# Nanobody design against a Bdellovibrio Mut7-C RNAse domain-containing protein

The site on this Bdellovibrio Mut7-C RNAse domain-containing protein posed a mixed chemical problem. Its helices and loops placed aromatic and aliphatic side chains among charged ones, so a binder had to cover nonpolar surface while accommodating the polar groups beside it.

Target sequence: MNEKHTFLVDENLLGLVRWLRMMGFDAASFKALSDDELLKIAYHQKRILLTKDRLFFARMPENLGYLVQSEEPEDQLVEVLKHYRIMPDENALSRCFKCNTPIEEIDRDKVKDKVDAKTFSIYQSFFWCPHCQKVYWEGSHFSKMQNKVEEVRKACKFDE

Starting nanobody (VHH): DVQLVESGGGLVQAGGSLRLSCAASGFTISSALMYWGRQAPGKGREWVSGIFGDDGYTAYASSVKGRFTISRDNAKNTLYLQMNNLKPEDTALYYCVKLDLEEAGDSDQGRVYRYWGQGTQVTVSS

The two are predicted to dock like this:
């Protein structure tokens, strides 16, 4: 589902990158790529190229990318999802929004030294980003993020 | 170790042809992001042509479209640029580029590493 839609996001849309990753999409962004390099990477990796640059968009091959109109990242996310008819699904919160690495479930035995004793005693299921080596669990922060995901999902459904 | 060795440049009269080669080692070109660039004296670097994906999709700068053809030989790990109907404005140092993309751990943006060799000079006389 989300793995079938991957993105390459121009530098002028970094807020959107984080939202796409939060929704579970593979969204790449790189510093100091030229327009021609962006086009080649997007085509080679089969990524949807997202930009706010009108002149750059005018040069793109048909159907390679999308010119984002909205100014606010959450509005940009809904705009993109509606354009491609992508519904957010159960893959939300499955990626590290900072480094784009899929998060993985980790054995409770391996997190004993990575979280405080109270957290370890309360929660049975733990997840981590193997690249950042950060541990996550389903506490109140996770619940707030889930609510944001549902708000986006409702925004997309309503316009169906 | 990534190494790129360009060859095939030289002096040619306008209307002539040259074929450039880029021998690659330390990686497999069939899965790499590679392109040809050039730099004319006193000017910035210009992207010329790239070949993408294992299906061999190609792209060209408008200034060379219809005259230049990019190709690769995966068995020889070599990238080629066939240049026909050469013009004096094609005079430049030509180089092949490998892009290496690395996702950064603590950053929203990954890093881009570019590898190229010394290049091969193409000079087109009028």
């Amino acid at each position: 589902m989300n793995e079938k839609h991957t993105f390459l996001v121009d530098e002028n849309l970094l807020g959107l990158v984080r939202w796409l990753r939060m929704m579970g999409f593979d969204a790449a962004s790189f510093k100091a790529l030229s327009d021609d390099e962006l086009l080649k990477i997007a085509y080679h990796q089969k990524r949807i190229l997202l930009t706010k640059d009108r002149l750059f968009f005018a040069r793109m091959p048909e159907n390679l990318g999308y010119l984002v109109q909205s100014e606010e990242p959450e509005d940009q996310l809904v705009e993109v999802l509606k354009h491609y008819r992508i519904m957010p699904d159960e893959n939300a919160l499955s990626r590290c929004f900072k480094c784009n690495t899929p998060i993985e479930e980790i054995d409770r035995d391996k997190v004993k030294d990575k979280v405080d004793a109270k957290t370890f005693s309360i929660y049975q299921s733990f997840f981590w980003c193997p690249h950042c080596q950060k541990v996550y669990w389903e506490g109140s922060h996770f619940s707030k993020m889930q609510n944001k995901v549902e708000e986006v999902r409702k925004a997309c459904k309503f316009d169906e | 170790d990534v190494q790129l060795v360009e060859s095939g440049g030289g002096l040619v009269q306008a209307g002539g042809s040259l074929r450039l080669s880029c021998a690659a080692s330390g990686f497999t070109i069939s899965s790499a992001l590679m392109y040809w660039g050039r730099q004319a004296p006193g000017k910035g670097r210009e992207w010329v042509s790239g070949i993408f994906g294992d299906d061999g999709y190609t792209a060209y700068a408008s200034s060379v479209k219809g005259r230049f053809t990019i190709s690769r030989d995966n068995a020889k790990n070599t990238l080629y640029l066939q240049m026909n109907n050469l013009k004096p404005e094609d005079t430049a140092l030509y180089y092949c580029v490998k892009l290496d993309l690395e996702e950064a751990g603590d950053s929203d943006q990954g890093r881009v590493y570019r590898y190229w060799g010394q290049g091969t000079q193409v000079t087109v006389s009028s």

Numbering is sequential along each chain rather than by an antibody scheme. All structures and binding effects were predicted from modelled interfaces, and none was measured.

In the starting design, CDR1, CDR2 and framework Trp47 met the target helix spanning Glu37 to His44. CDR3 ran along target residues Ser29 to Lys31 and reached Arg18, Lys98 and His131. All mutations were in the binder.

1. With Gly105 to Pro and Asp108 to Trp, predicted affinity improved over the starting design. Pro105 traded a backbone hydrogen bond to target His131 for packing against His131 and Cys132. Trp108 gave up the salt bridge to target Arg18 but still lay against it, kept the backbone bond to Arg21, and added Phe97 and Lys98. An indole plausibly suited this patch of aromatic and long basic side chains, although neither mutation was tested alone. The variant became the current lead.

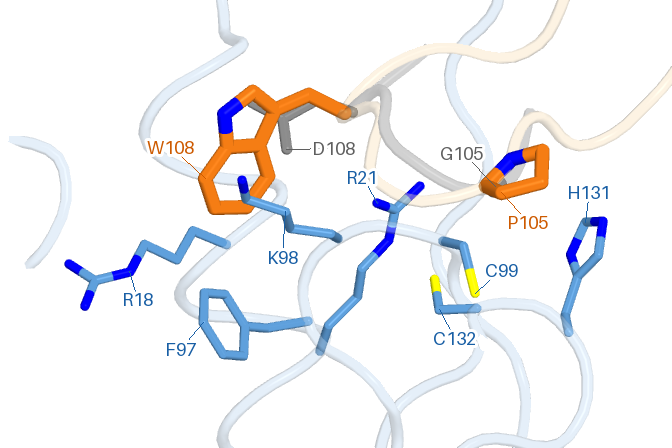
Asp108 to Trp and Gly105 to Pro near target Arg18, Phe97, Lys98 and His131, with old side chains gray, new ones orange and target residues blue. The close-ups each come from a single predicted structure, whose polar contacts are dashed; the text counts only contacts that most of the models share.

2. In the presence of Phe52 to Asp, Asp106 to Val and Arg111 to Tyr, predicted binding appeared greatly diminished. No reliable pose emerged, and the current lead stood. Phe52 had rested on target Lys40 and His44, Asp106 on Cys132, and Arg111 had only grazed Phe30. Exchanging a packed ring for a small carboxylate may have been costly.

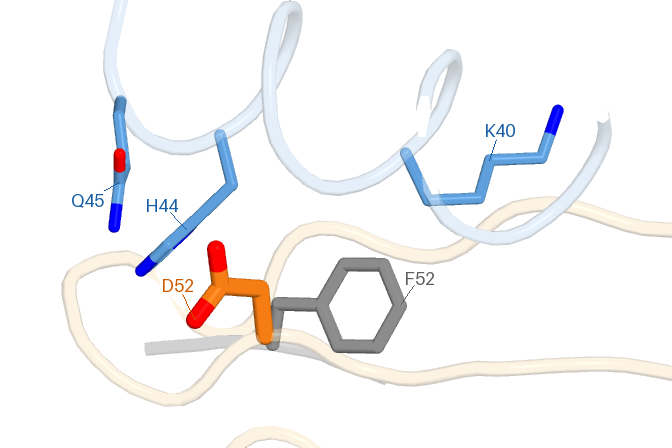
Phe52 to Asp, overlaid on the earlier pose beside target Lys40, His44 and Gln45.

3. The variant with Phe52 to Tyr and Leu101 to Thr was compared with the current lead, and its predicted binding was judged better. Tyr52 kept target Lys40 and His44 and added Tyr43. Thr101 retained leucine's contacts with target Phe30 and Ile41 while hydrogen bonding to Gln45, so its methyl and hydroxyl seemed to suit a partly polar spot. Binder Asp54 gained a salt bridge to target Lys46, though Gly110 lost its backbone bond to target Lys31. Both mutations were carried forward.

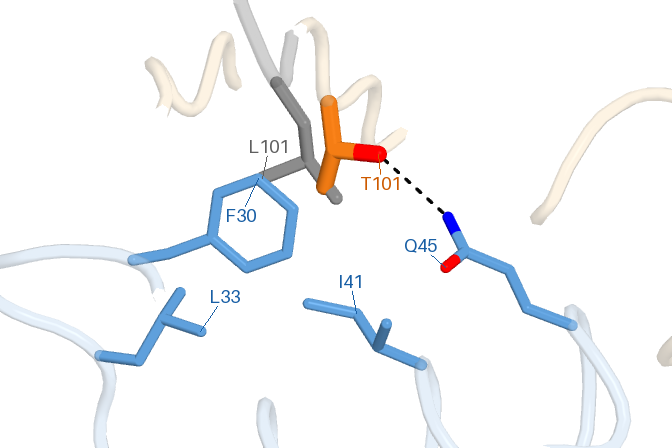
Leu101 to Thr among target Phe30, Leu33, Ile41 and Gln45.

4. Applied to the current lead, Arg111 to Phe and Val112 to Phe were predicted to disfavor binding strongly. Val112 had fitted against target Phe30 and Leu33, whereas Arg111 had hardly engaged. A ring at 112 may have been too bulky, but without a dependable pose this remained conjecture. Neither was kept.

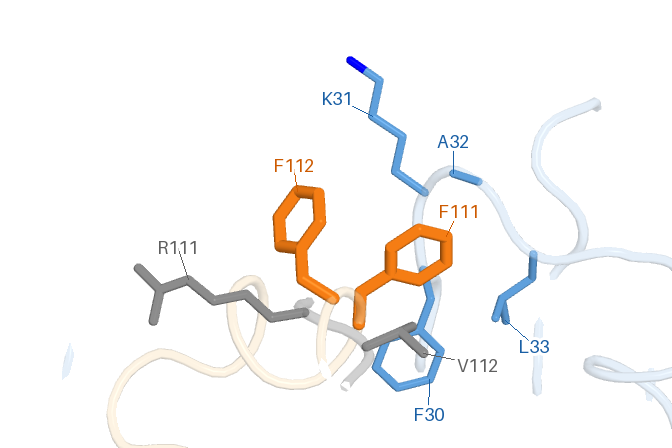
Arg111 to Phe and Val112 to Phe, superimposed on the earlier pose by target Phe30 to Leu33.

5. Tyr35 to Phe with Gly110 to Ala was expected to weaken binding. Tyr35 had touched target Lys40, but Phe35 held no consistent contact. Ala110 preserved the backbone bond to target Ser29 and added packing on Phe30, while binder Arg114 lost its bond to the backbone of target Ala32. The missing hydroxyl may have mattered, and the pair was dropped.

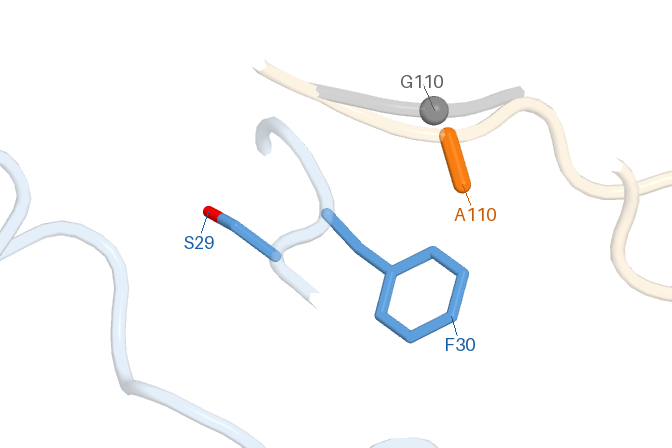
Gly110 to Ala next to target Ser29 and Phe30.

6. With Tyr52 to Phe, Thr101 to Ile and Glu103 to Asp, predicted affinity fell far below that of the current lead. Phe52 lost target His44, as did the backbone of binder Gly53. Ile101 kept its packing but could not hydrogen bond to target Gln45. The shorter Asp103 no longer sat near the like charge of target Asp26, but forfeited the bond to Asn100. The lost polar contacts probably outweighed that relief, and all three were discarded.

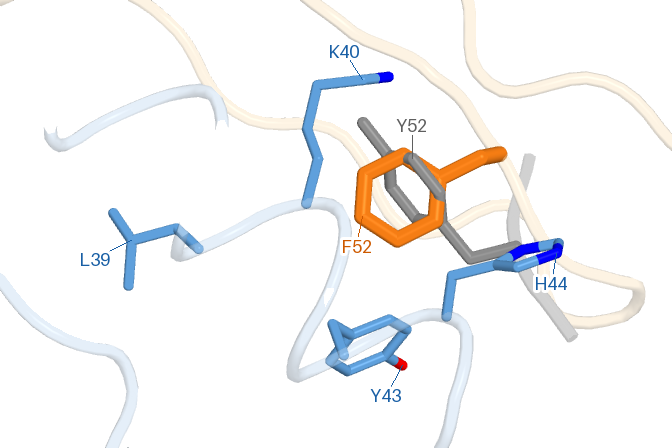
Tyr52 to Phe with target Leu39, Lys40, Tyr43 and His44.

7. With Glu103 to Tyr and Val112 to Met present, predicted binding appeared much reduced. No trustworthy pose was obtained, so the current lead remained. The mutations replaced both the hydrogen bond partner of target Asn100 and the compact valine against Phe30 and Leu33. Crowding at 112 would fit this result and variant 4, but was not isolated.

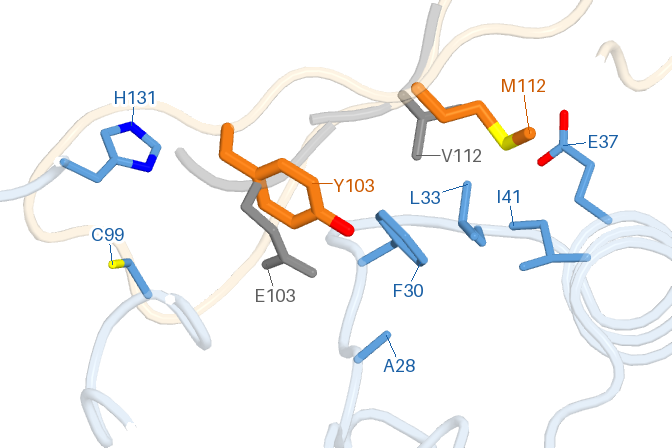
Glu103 to Tyr and Val112 to Met, with target Phe30, Leu33, Cys99 and His131.

8. The variant combining Asp106 to Asn, Gln109 to Phe and Arg114 to Tyr was predicted to bind better than the current lead. Asn106 exchanged a salt bridge with target Lys98 for packing and a hydrogen bond at the Cys132 backbone. Phe109 lost the bond to target Ser29 but still covered Ser29 to Lys31 and reached Glu11, while target Leu14 passed from residue 109 to binder Trp108. Tyr114 hydrogen bonded to target Glu37 in place of arginine's salt bridge and its bond to Ala32. Exposed ion pairs may have been worth less than closely fitted neutral groups. All three entered the current lead.

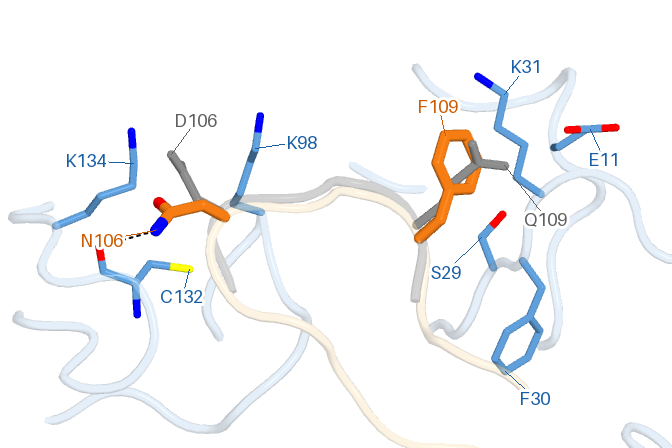
Gln109 to Phe and Asp106 to Asn, with target Glu11, Ser29 to Lys31, Lys98 and Cys132.

9. Introduced together, Ala32 to Phe and Leu33 to Ile heavily disfavored modelled binding. Binder Ile33 retained packing on target Lys40, Ile41 and His44 but lost leucine's backbone bond to His44. Phe32 made such a bond where alanine had scarcely touched, and binder Tyr52 lost His44. A shifted fit around that histidine may have been responsible, and neither mutation was retained.

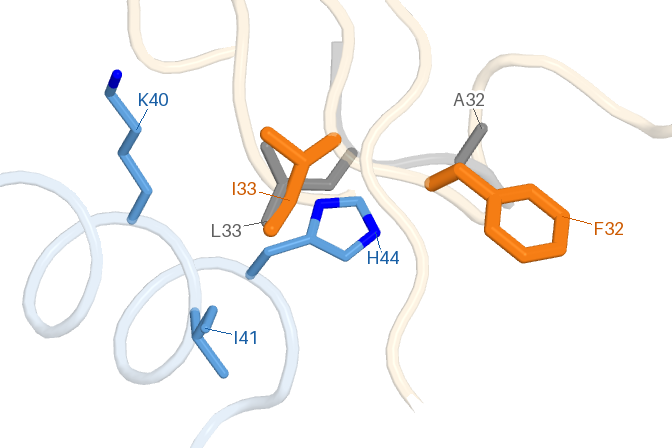
Leu33 to Ile and Ala32 to Phe facing target Lys40, Ile41 and His44.

10. Leu33 to Met, Tyr52 to Trp and Ser107 to Gln were expected to weaken binding greatly. Met33 lost target Lys40 and the backbone bond to His44. Trp52 touched the same residues as tyrosine, and Gln107, like serine, only brushed target Lys98 and Cys99. The visible losses pointed tentatively to position 33, and the current lead stayed.

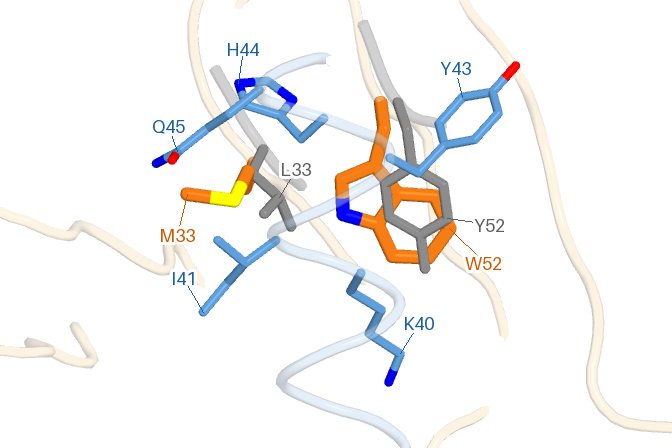
Leu33 to Met and Tyr52 to Trp along target Lys40, Ile41, Tyr43, His44 and Gln45.

11. With Gly53 to Asn and Phe109 to Gln, computed affinity dropped sharply. Asn53 kept the backbone bond to target His44, packed against it and added a bond to the Tyr43 backbone. Gln109 recovered target Leu14 and the Ser29 bond but left Glu11, and binder Trp108 lost Leu14. Extra hydrogen bonds apparently did not repay the lost aromatic packing or possible strain from replacing glycine. The variant was set aside.

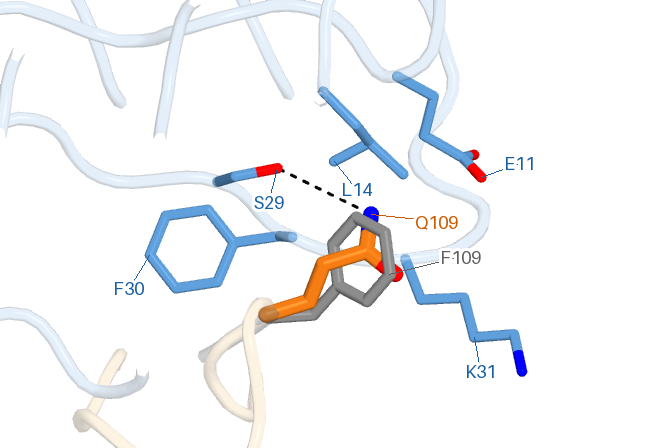
Phe109 to Gln near target Glu11, Leu14, Ser29, Phe30 and Lys31.

12. In the presence of Tyr57 to Ala and Ser107 to Ala, predicted binding appeared severely diminished. No credible pose was found, and both were dropped. Tyr57 had packed against target Tyr43 while Ser107 was peripheral, making loss of the ring the likelier cause.

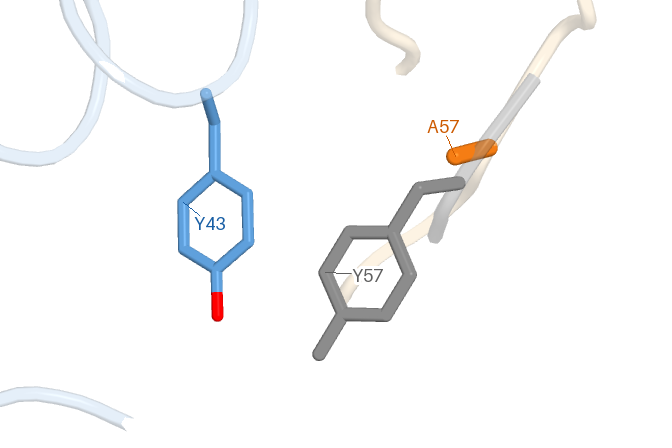
Tyr57 to Ala opposite target Tyr43.

13. The variant carrying Tyr52 to Trp and Leu99 to Tyr was judged far worse than the current lead in predicted binding. Trp52 shifted from target His44 to Tyr43 while keeping Lys40, which binder Tyr35 lost. Tyr99, like leucine, touched only target Ile41. The larger rings may have disturbed the fit along the helix, and neither was adopted.

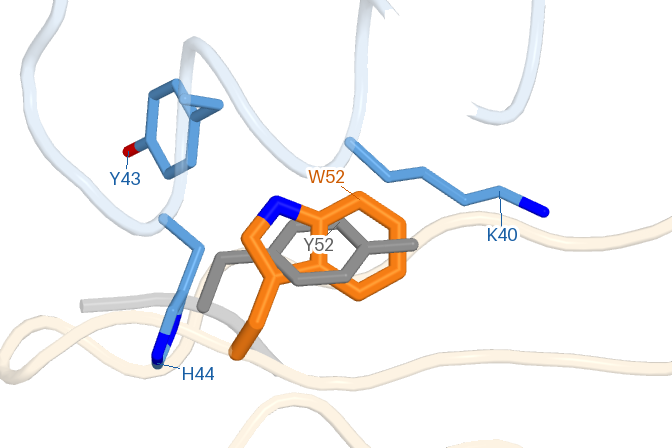
Tyr52 to Trp beside target Lys40, Tyr43 and His44.

14. Applied to the current lead, Leu33 to Phe, Phe109 to Leu and Gly110 to Asp strongly disfavored predicted binding. The original residues had held target Lys40, Ile41 and His44, the Ser29 to Lys31 stretch, and the Ser29 backbone, respectively. With no reliable pose, the contacts could not single out a cause. The current lead was unchanged.

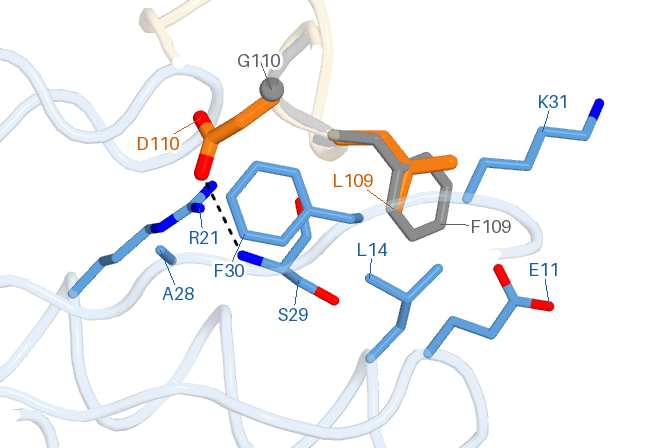
Phe109 to Leu and Gly110 to Asp around target Glu11, Leu14 and Ser29 to Lys31.

15. Tyr57 to Asp with Leu99 to Ala was expected to weaken binding drastically. The variant yielded no convincing pose and was not kept. Both mutations shortened side chains that had rested on the target helix, at Tyr43 and Ile41 respectively, probably removing useful nonpolar contact.

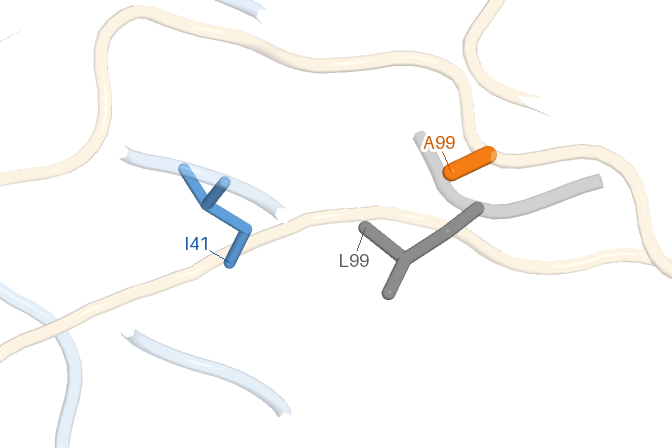
Leu99 to Ala, placed on the earlier pose next to target Ile41.

Variant 8 was the best design overall, with a confidently modelled interface and far better predicted binding than the start. It carried Tyr52, Thr101, Pro105, Asn106, Trp108, Phe109 and Tyr114.

Final sequence: DVQLVESGGGLVQAGGSLRLSCAASGFTISSALMYWGRQAPGKGREWVSGIYGDDGYTAYASSVKGRFTISRDNAKNTLYLQMNNLKPEDTALYYCVKLDTEEAPNSWFGRVYYYWGQGTQVTVSS

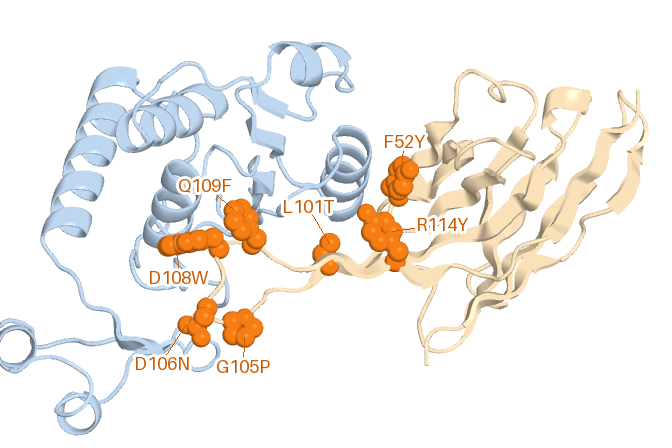
The final complex, with target pale blue, binder pale orange and side chains differing from the start as orange spheres.

## What the predictions favor

Because mutations came in groups, preferences at single positions were inferences. Against target Lys40, Ile41, Tyr43 and His44, the predictions favored binder leucines at 33 and 99, tyrosines at 35, 52 and 57, and glycine at 53. Small, polar Thr101 suited the edge between target Phe30 and Gln45.

Further along CDR3, they favored Trp108 against target Leu14, Arg18, Phe97 and Lys98, and Phe109 over Ser29 to Lys31, followed by Gly110 and compact Val112. Binder Pro105 and Asn106 suited target His131 and Cys132, while Glu103 and Tyr114 supplied hydrogen bonds to target Asn100 and Glu37.

The predictions argued against enlarging binder residue 112, putting tryptophan or aspartate at 52, replacing Leu33, or stripping the rings from 57 and 109. They gave little reason to preserve a salt bridge where a well-fitted neutral side chain could take its place.